Binder Mutations Against a Myb/SANT-Like Domain, One Trial at a Time

The target is a Myb/SANT-like domain-containing protein from the plant Thalictrum thalictroides, and the sequence used here may be only one domain of it. Every structure and outcome described below was computed by a model, not measured in an experiment, so whether any of these designs really binds is unknown.

Target sequence: MSQRGTGFRPLEDQLLCEAYVLHSTDVVVGAYQKNDDMWKKIQTTFNHEAVDKNNLDHRTIKSLECRWDKISPAV

The binder is a small helical protein. Its starting sequence was the first baseline: SNEFLKRIKKARDGNSEESFIEFSNSLNELKEKLKKSGSPLIDIIKKKHDEISKEGLKAFKKDPNSKEFKIRKKALEKMEKGLVLLYKIVQAQQ

A model of the two together, with the target as the first chain:
Amino acid sequence: MSQRGTGFRPLEDQLLCEAYVLHSTDVVVGAYQKNDDMWKKIQTTFNHEAVDKNNLDHRTIKSLECRWDKISPAV
Amino acid sequence: SNEFLKRIKKARDGNSEESFIEFSNSLNELKEKLKKSGSPLIDIIKKKHDEISKEGLKAFKKDPNSKEFKIRKKALEKMEKGLVLLYKIVQAQQ
Repeated sequence: MSQRGTGFRPLEDQLLCEAYVLHSTDVVVGAYQKNDDMWKKIQTTFNHEAVDKNNLDHRTIKSLECRWDKISPAV
Repeated sequence: SNEFLKRIKKARDGNSEESFIEFSNSLNELKEKLKKSGSPLIDIIKKKHDEISKEGLKAFKKDPNSKEFKIRKKALEKMEKGLVLLYKIVQAQQ
């Protein structure tokens, strides 16, 4: 399996970044938001834009997390 | 382009009302560039940014050291990191 968590199209990387920005910056639930809850919201938003609006493939939470780790700034 | 990103960082690292306003305004400028590139969720992100910025400024004016301001400043710093990454992704495709 050479493309598990890879092979993201440019639009998918854009959607992932946007969904991450949207759901990681929730001031009301900020410090109390569990990581799993945030990634569920990210996946829901991502798949709505990618699958429902752009006829792309569904991505799992693990796939999105792995891709985020690869494209986000290093420490 | 590098000068724009340097301006954002300088404003982010400030501790005055003026630097907070400059930071918020620079993030709006970045969103306008991304909107022209067809970023699907940018308008929703802009609405969230506007609310955080407005409440952050109110909190700063009451107390620059308030928890309410600090939480909102950190949220904008997270937003900045994500928007800069998105900008670099979009630029690499042109």

The binding site is mostly helical. One stretch of the target, from P10 to D26, mixes greasy residues (L15, V21, L22) with acidic ones (D13, E18, D26). V27, V28, V29 and G30 follow at one edge, W68, I71, S72 and P73 lie at another, and E49 sits on a neighboring helix. In the starting model, the binder met this surface with a loop (P40, L41), helix 3 (I44, I45, K48, I52) and helix 4 (I71 through Q93). Each trial changed a few binder residues in the baseline, and a variant replaced the baseline only if it was predicted to bind better.

Trial 1 tested I52V/G82L/L83A/L85K. I'd call I52V/G82L/L83A/L85K a clear loser for binding the target, as predicted, and the baseline stayed. Before the change, I52 on helix 3 packed against target V27, while L85 on helix 4 sat against C17, W68 and I71. G82 and L83 only grazed V21. The model could not place the variant reliably, so there were no new contacts to compare. One plausible reason is that L85K put a charge where a greasy side chain had been.

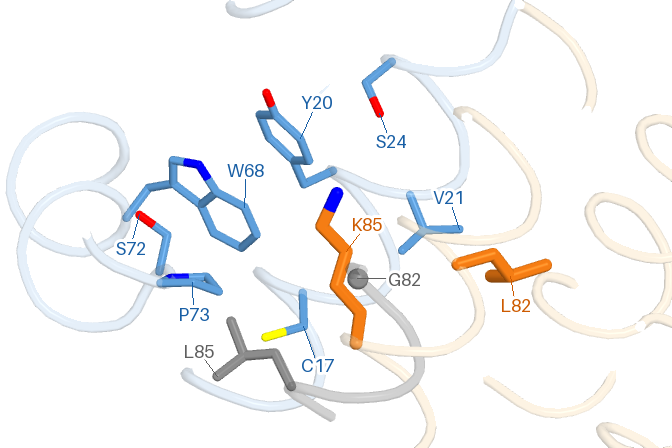
L85K and G82L laid onto the earlier design's pose, with earlier side chains in gray, new ones in orange and target residues including C17, V21 and W68 in blue. In every panel, a dashed line is a polar contact in that particular model; the description keeps to bonds found in a majority of the models.

Trial 2 tested R72S/A75F/L85F/L86M, all on helix 4. The R72S/A75F/L85F/L86M variant looked like a worse binder than the baseline in the prediction, so it was set aside. F75 gained packing on T25, D26, V27 and G30, and M86 kept L86's contacts with Q14, C17 and E18. But S72 lost R72's contact with V27, F85 no longer packed on W68, and K48's hydrogen bond to the backbone of L22 disappeared. Phenylalanine's flat, rigid ring may have suited the L85 pocket less well than leucine.

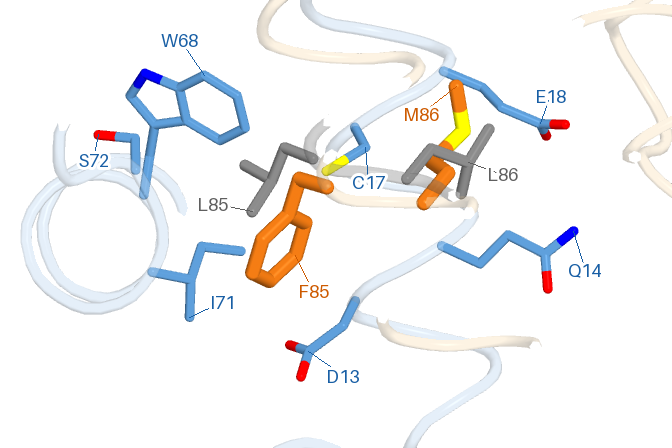
L85F and L86M beside target residues C17, E18, W68 and I71.

Trial 3 tested L41N/K48F/R72M/G82F. Against the target, the L41N/K48F/R72M/G82F variant was predicted to perform far worse than the baseline, which was kept. In the loop, L41 had packed on E18 and E49 and made a hydrogen bond to E18 through its backbone; N41 had only a hydrogen bond to E49. F48 packed on L22 and D26 but lost the lysine's hydrogen bond. M72 still met V27, and F82 gained Y20, V21, W68 and P73. The new aromatic contacts evidently didn't compensate, perhaps because asparagine gave up leucine's greasy surface.

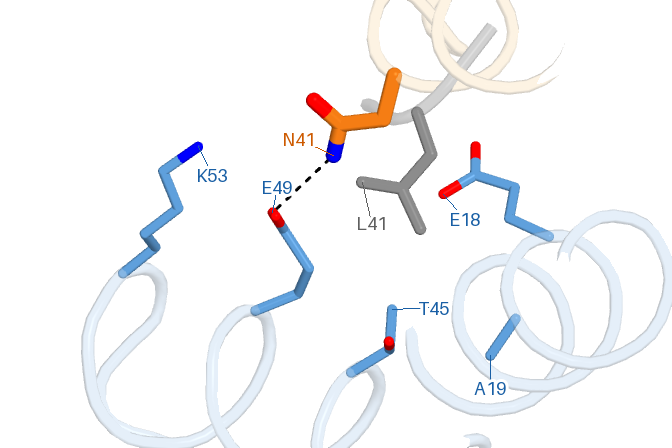
L41N beside target residues E18, A19, T45 and E49.

Trial 4 tested L41I/K48E/A59Y/M79Y. I'd call L41I/K48E/A59Y/M79Y a loser for binding the target, by the model's estimate, and the baseline was unchanged. I41 packed on E18 and L22 but lost the backbone hydrogen bond and the contact with E49. E48 held nothing steadily, where K48 had bonded to the backbone of L22 and packed on T25. Y79 kept M79's contacts with V21 and T25, and position 59 touched no target residue either way. A likely contributor was K48E, which put a negative charge in the neighborhood of acidic D26.

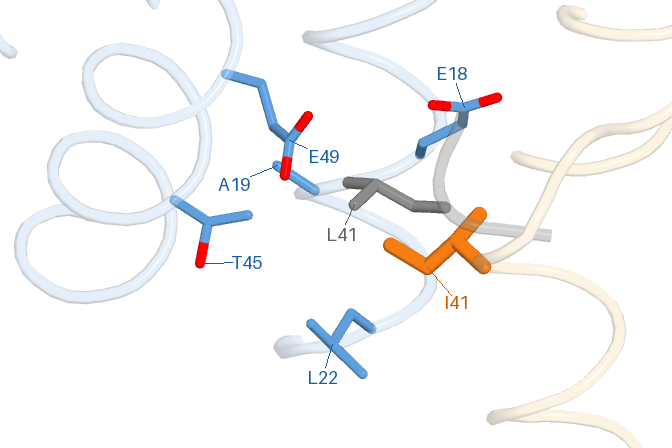
L41I beside target residues E18, L22 and E49.

Trial 5 tested L5F/F23Y/I71Q/V90M. The L5F/F23Y/I71Q/V90M variant looked like neither a better nor a worse binder than the baseline in the prediction, so the baseline carried on. Positions 5 and 23, on helices 1 and 2, had no steady target contact before or after. Q71 traded I71's packing on V27 for a light touch on V28 and V29, while M90 still packed on Q14. Small gains, such as P40 packing on E18, may have offset the losses.

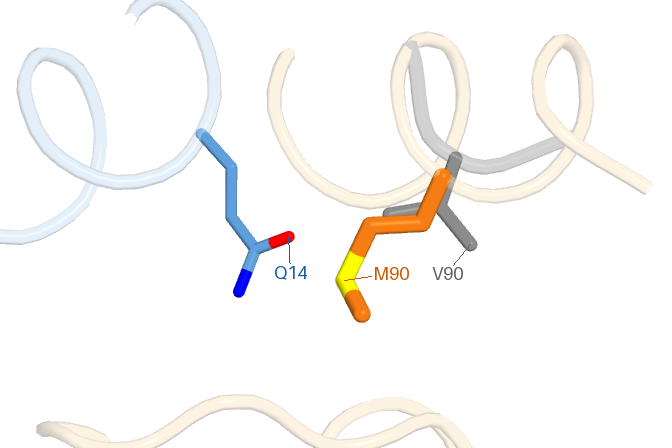
V90M beside target residue Q14.

Trial 6 tested K78A/L83A/I89L/V90T, again all on helix 4. Against the target, the K78A/L83A/I89L/V90T variant was predicted to perform worse than the baseline, and it was dropped. L89 kept I89's packing on D13, and A83 still grazed V21, but T90 had only a weak hold on Q14. K48 gained a salt bridge with D26 while losing its packing on T25. Smaller or more polar side chains at 83 and 90 may have cost some greasy contact, though the mutations weren't separated.

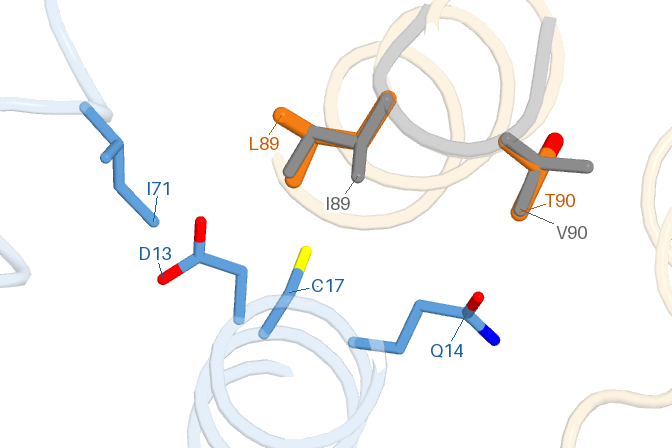
I89L and V90T beside target residues D13, Q14, C17 and I71.

Trial 7 tested K48H/I52R/M79L/I89A. I'd call K48H/I52R/M79L/I89A a loser for binding the target by a wide predicted margin, so the baseline held. H48 packed on L22 without K48's hydrogen bond. R52 swapped packing on V27 for a hydrogen bond to the backbone of T25. L79 kept V21 but lost T25, and A89 lost D13 altogether. Alanine was probably too short to replace isoleucine's reach there, but the four changes can't be told apart.

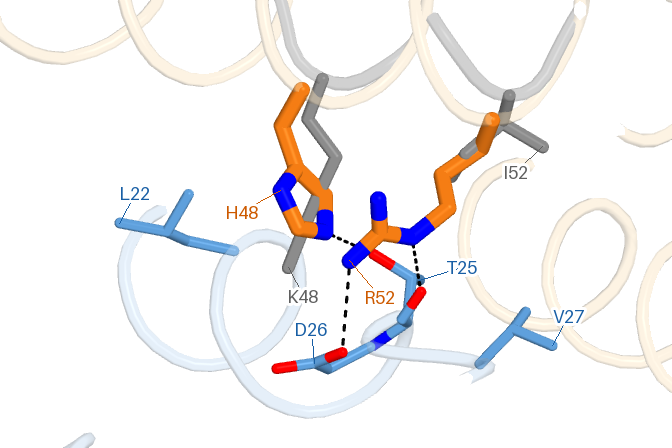
I52R and K48H beside target residues L22, T25, D26 and V27.

Trial 8 tested S39Y/G82Y. The S39Y/G82Y variant looked like a worse binder than the baseline in the prediction, and the baseline remained. Both tyrosines added contact: Y39, in the loop, packed on Q14 and E18, and Y82 packed on Y20, V21, W68 and P73. Meanwhile L85 lost I71 and I89 lost D13. Perhaps the bulky rings disturbed packing that was already in place.

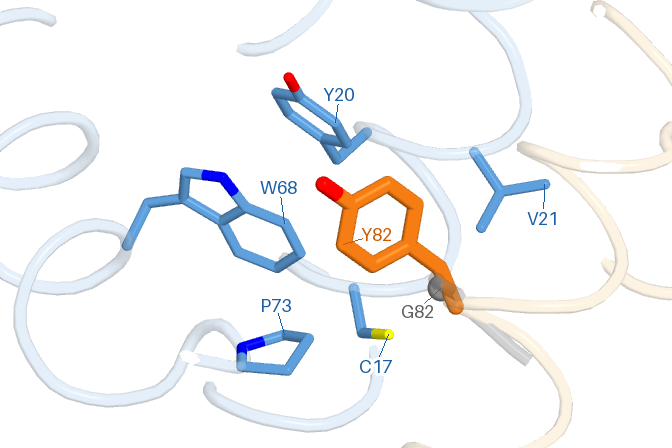
G82Y beside target residues Y20, V21, W68 and P73.

Trial 9 tested I52F/Q93F. Against the target, the I52F/Q93F variant was predicted to perform on par with the baseline, so nothing was carried forward. F52 packed on T25 and V29 instead of V27, and F93, near the end of helix 4, still packed on P10. K48 exchanged its hydrogen bond for a salt bridge with D26. Both residues at position 52 are greasy, which may be why the swap was tolerated.

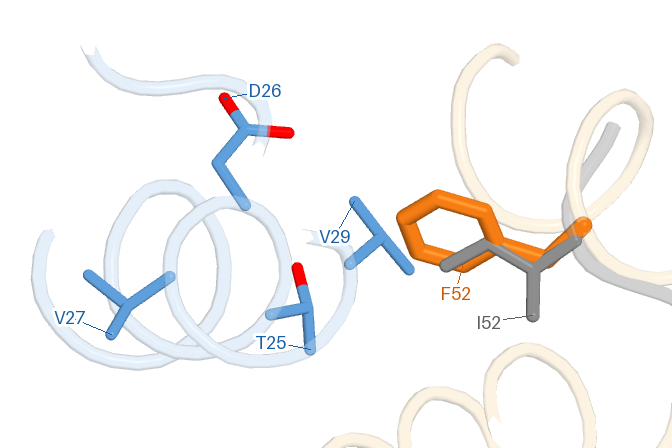
I52F beside target residues T25, V27 and V29.

Trial 10 tested M79F/I89Y. I'd call M79F/I89Y a loser for binding the target, and the predicted drop was large; the baseline stayed in place. F79 kept M79's packing on V21 and T25. Y89 kept I89's packing on D13 and added a hydrogen bond to it. K48 also gained a salt bridge with D26, while I52 lost V27. These contacts don't explain so large a drop.

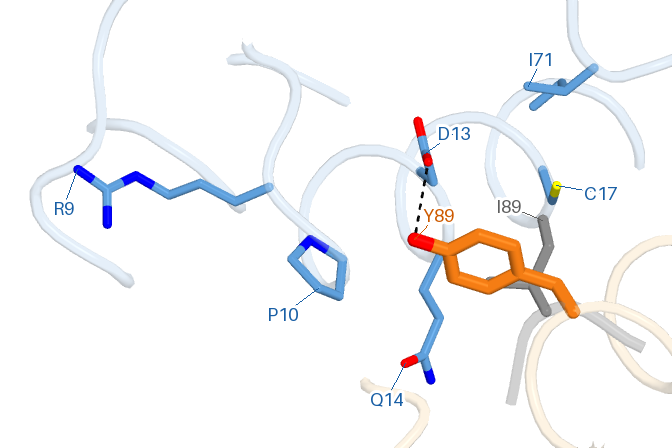
I89Y beside target residues P10, D13, Q14 and I71.

Trial 11 tested I44K/L86R. The I44K/L86R variant looked like a better binder than the baseline in the prediction, and it became the new baseline. K44, on helix 3, still packed on L22. R86, on helix 4, kept L86's packing on Q14 and C17 and formed a salt bridge with E18. Arginine's positive charge opposite an acidic residue is a reasonable explanation, although I44K came along with it.

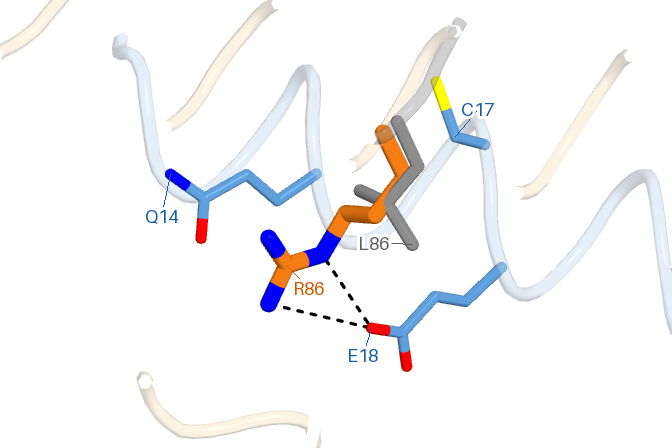
L86R beside target residues Q14, C17 and E18.

Trial 12 tested F23Y/K78F/V90L/Q91L on that new baseline. Against the target, the F23Y/K78F/V90L/Q91L variant was predicted to perform on par with the baseline, which stayed. F78 packed on V28, where K78 had only brushed S24 and T25. L90 lost V90's faint touch on Q14, and positions 23 and 91 had no steady contact before or after. The gain at 78 may simply have been balanced by small shifts elsewhere.

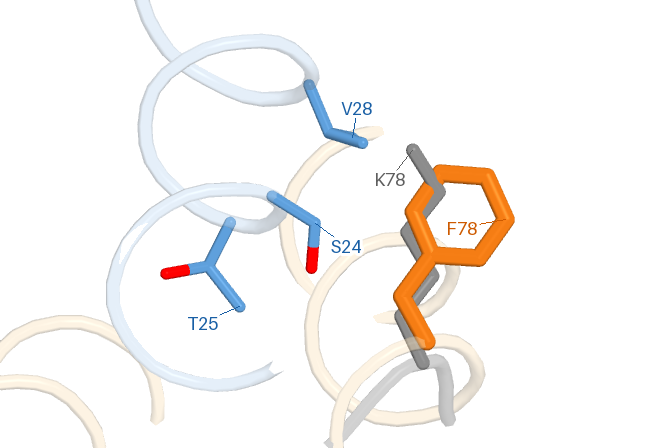
K78F beside target residues S24, T25 and V28.

Trial 13 tested S39R/P40N/R72V/L85F. I'd call S39R/P40N/R72V/L85F a loser for binding the target, far below the baseline in the prediction, so it went no further. R39 gained a salt bridge with E18 and a hydrogen bond to Q14, where S39 had a hydrogen bond to E18. But N40 lost P40's packing on L15, V72 barely reached V27, F85 lost W68, and L41 lost its backbone hydrogen bond to E18. Polar asparagine was probably a poor stand-in for proline against greasy L15.

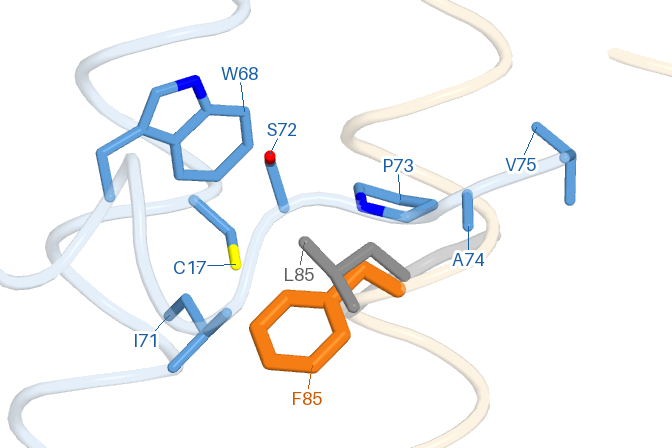
L85F beside target residues C17, W68, I71 and P73.

Trial 14 tested S39V/R72Q. The S39V/R72Q variant looked like neither a better nor a worse binder than the baseline in the prediction, and the baseline was kept. V39 replaced S39's hydrogen bond to E18 with packing on the same residue. Q72 lost R72's contact with V27, while K48 gained a salt bridge with D26. These exchanges may have roughly canceled out.

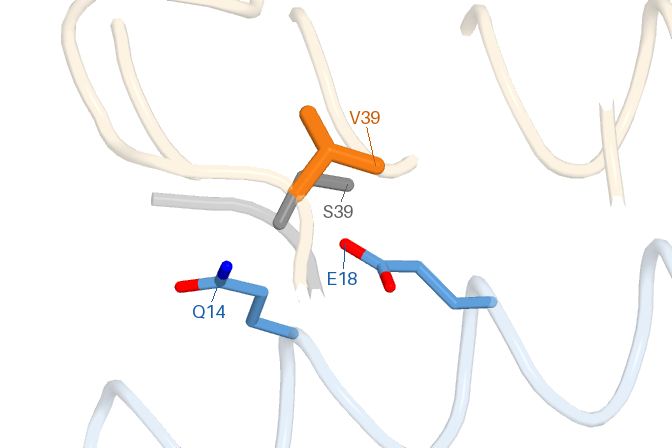
S39V beside target residues Q14 and E18.

Trial 15 tested I45M/K81E. Against the target, the I45M/K81E variant was predicted to perform on par with the baseline, so the baseline went on unchanged. On helix 3, M45 kept I45's packing on E18 and V21 but lost L22. On helix 4, E81 gave up K81's contact with V75. Methionine is also greasy, which may be why position 45 coped.

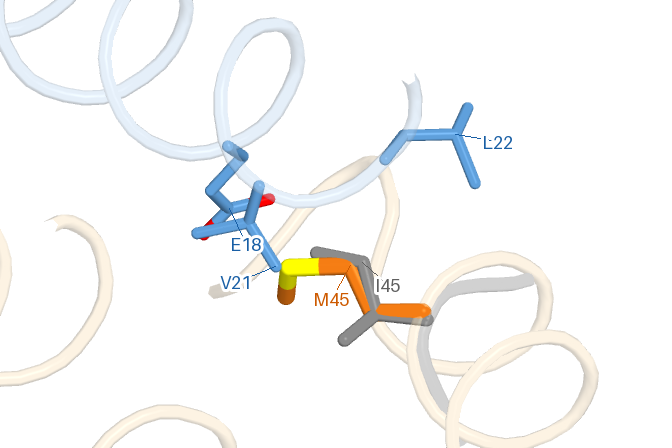
I45M beside target residues E18, V21 and L22.

Trial 16 tested G82E/R86M. I'd call G82E/R86M a loser for binding the target, with a large predicted drop, and the baseline survived. E82 gained packing on Y20, V21 and W68. M86 still packed on C17 and E18 but lost R86's salt bridge with E18 and its contact with Q14. Losing that positive charge is a likely reason, though G82E may have contributed.

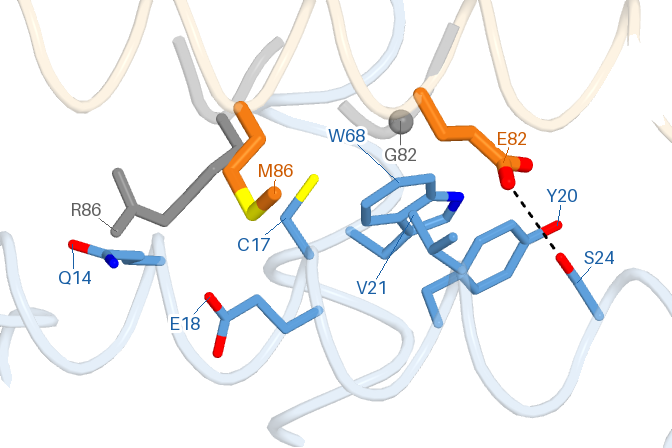
R86M and G82E beside target residues Q14, E18, Y20 and W68.

Trial 17 tested D43E/I71E/K78F/V90L. The D43E/I71E/K78F/V90L variant looked like a better binder than the baseline in the prediction, and it was carried forward. E71 packed on V28 and V29 and hydrogen-bonded to the backbone of G30, where I71 had packed on V27. F78 packed on S24 and V28, L90 lost a faint touch on Q14, and position 43 had no steady contact. K78F and V90L had also appeared in trial 12 without a predicted gain, so I71E is a plausible contributor, but no trial isolated it.

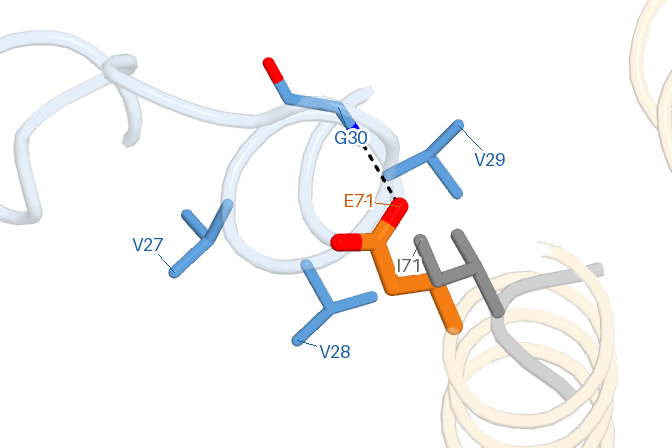
I71E beside target residues V27, V28, V29 and G30.

That variant was the overall best, predicted to bind better than the starting design. Final sequence: SNEFLKRIKKARDGNSEESFIEFSNSLNELKEKLKKSGSPLIEKIKKKHDEISKEGLKAFKKDPNSKEFKERKKALEFMEKGLVLRYKILQAQQ

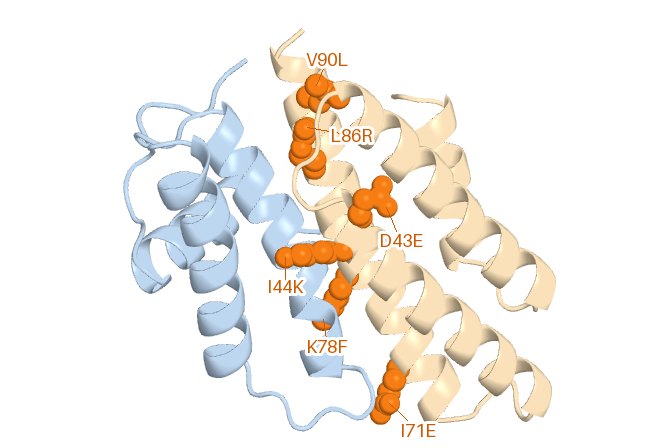
The whole final complex, with the target in pale blue, the binder in pale orange and the side chains that differ from the start as orange spheres.

What does this target seem to want from a binder? The predictions favor a greasy core with well-placed charges around it. Leucine at 85 suits the pocket of C17, W68 and I71; lysine and phenylalanine there appeared only in losing sets. P40 and L41 belong against L15, E18 and E49, and M79 and I89 are best left alone, since every set that changed any of these four was predicted to lose. At 86, arginine is favored opposite E18. Lysine at 48 can reach both the backbone of L22 and acidic D26, and its replacements all fell in losing sets.

Some positions are more forgiving. Phenylalanine at 52 and methionine at 45 were tolerated, and glutamate at 71 with phenylalanine at 78 is promising near V28 and G30. The main thing to avoid is filling position 82: leucine, phenylalanine, tyrosine and glutamate all came in losing sets, even when they added contacts. Most mutations were tested together, so these are leanings rather than rules, and extra contact alone didn't guarantee a better prediction.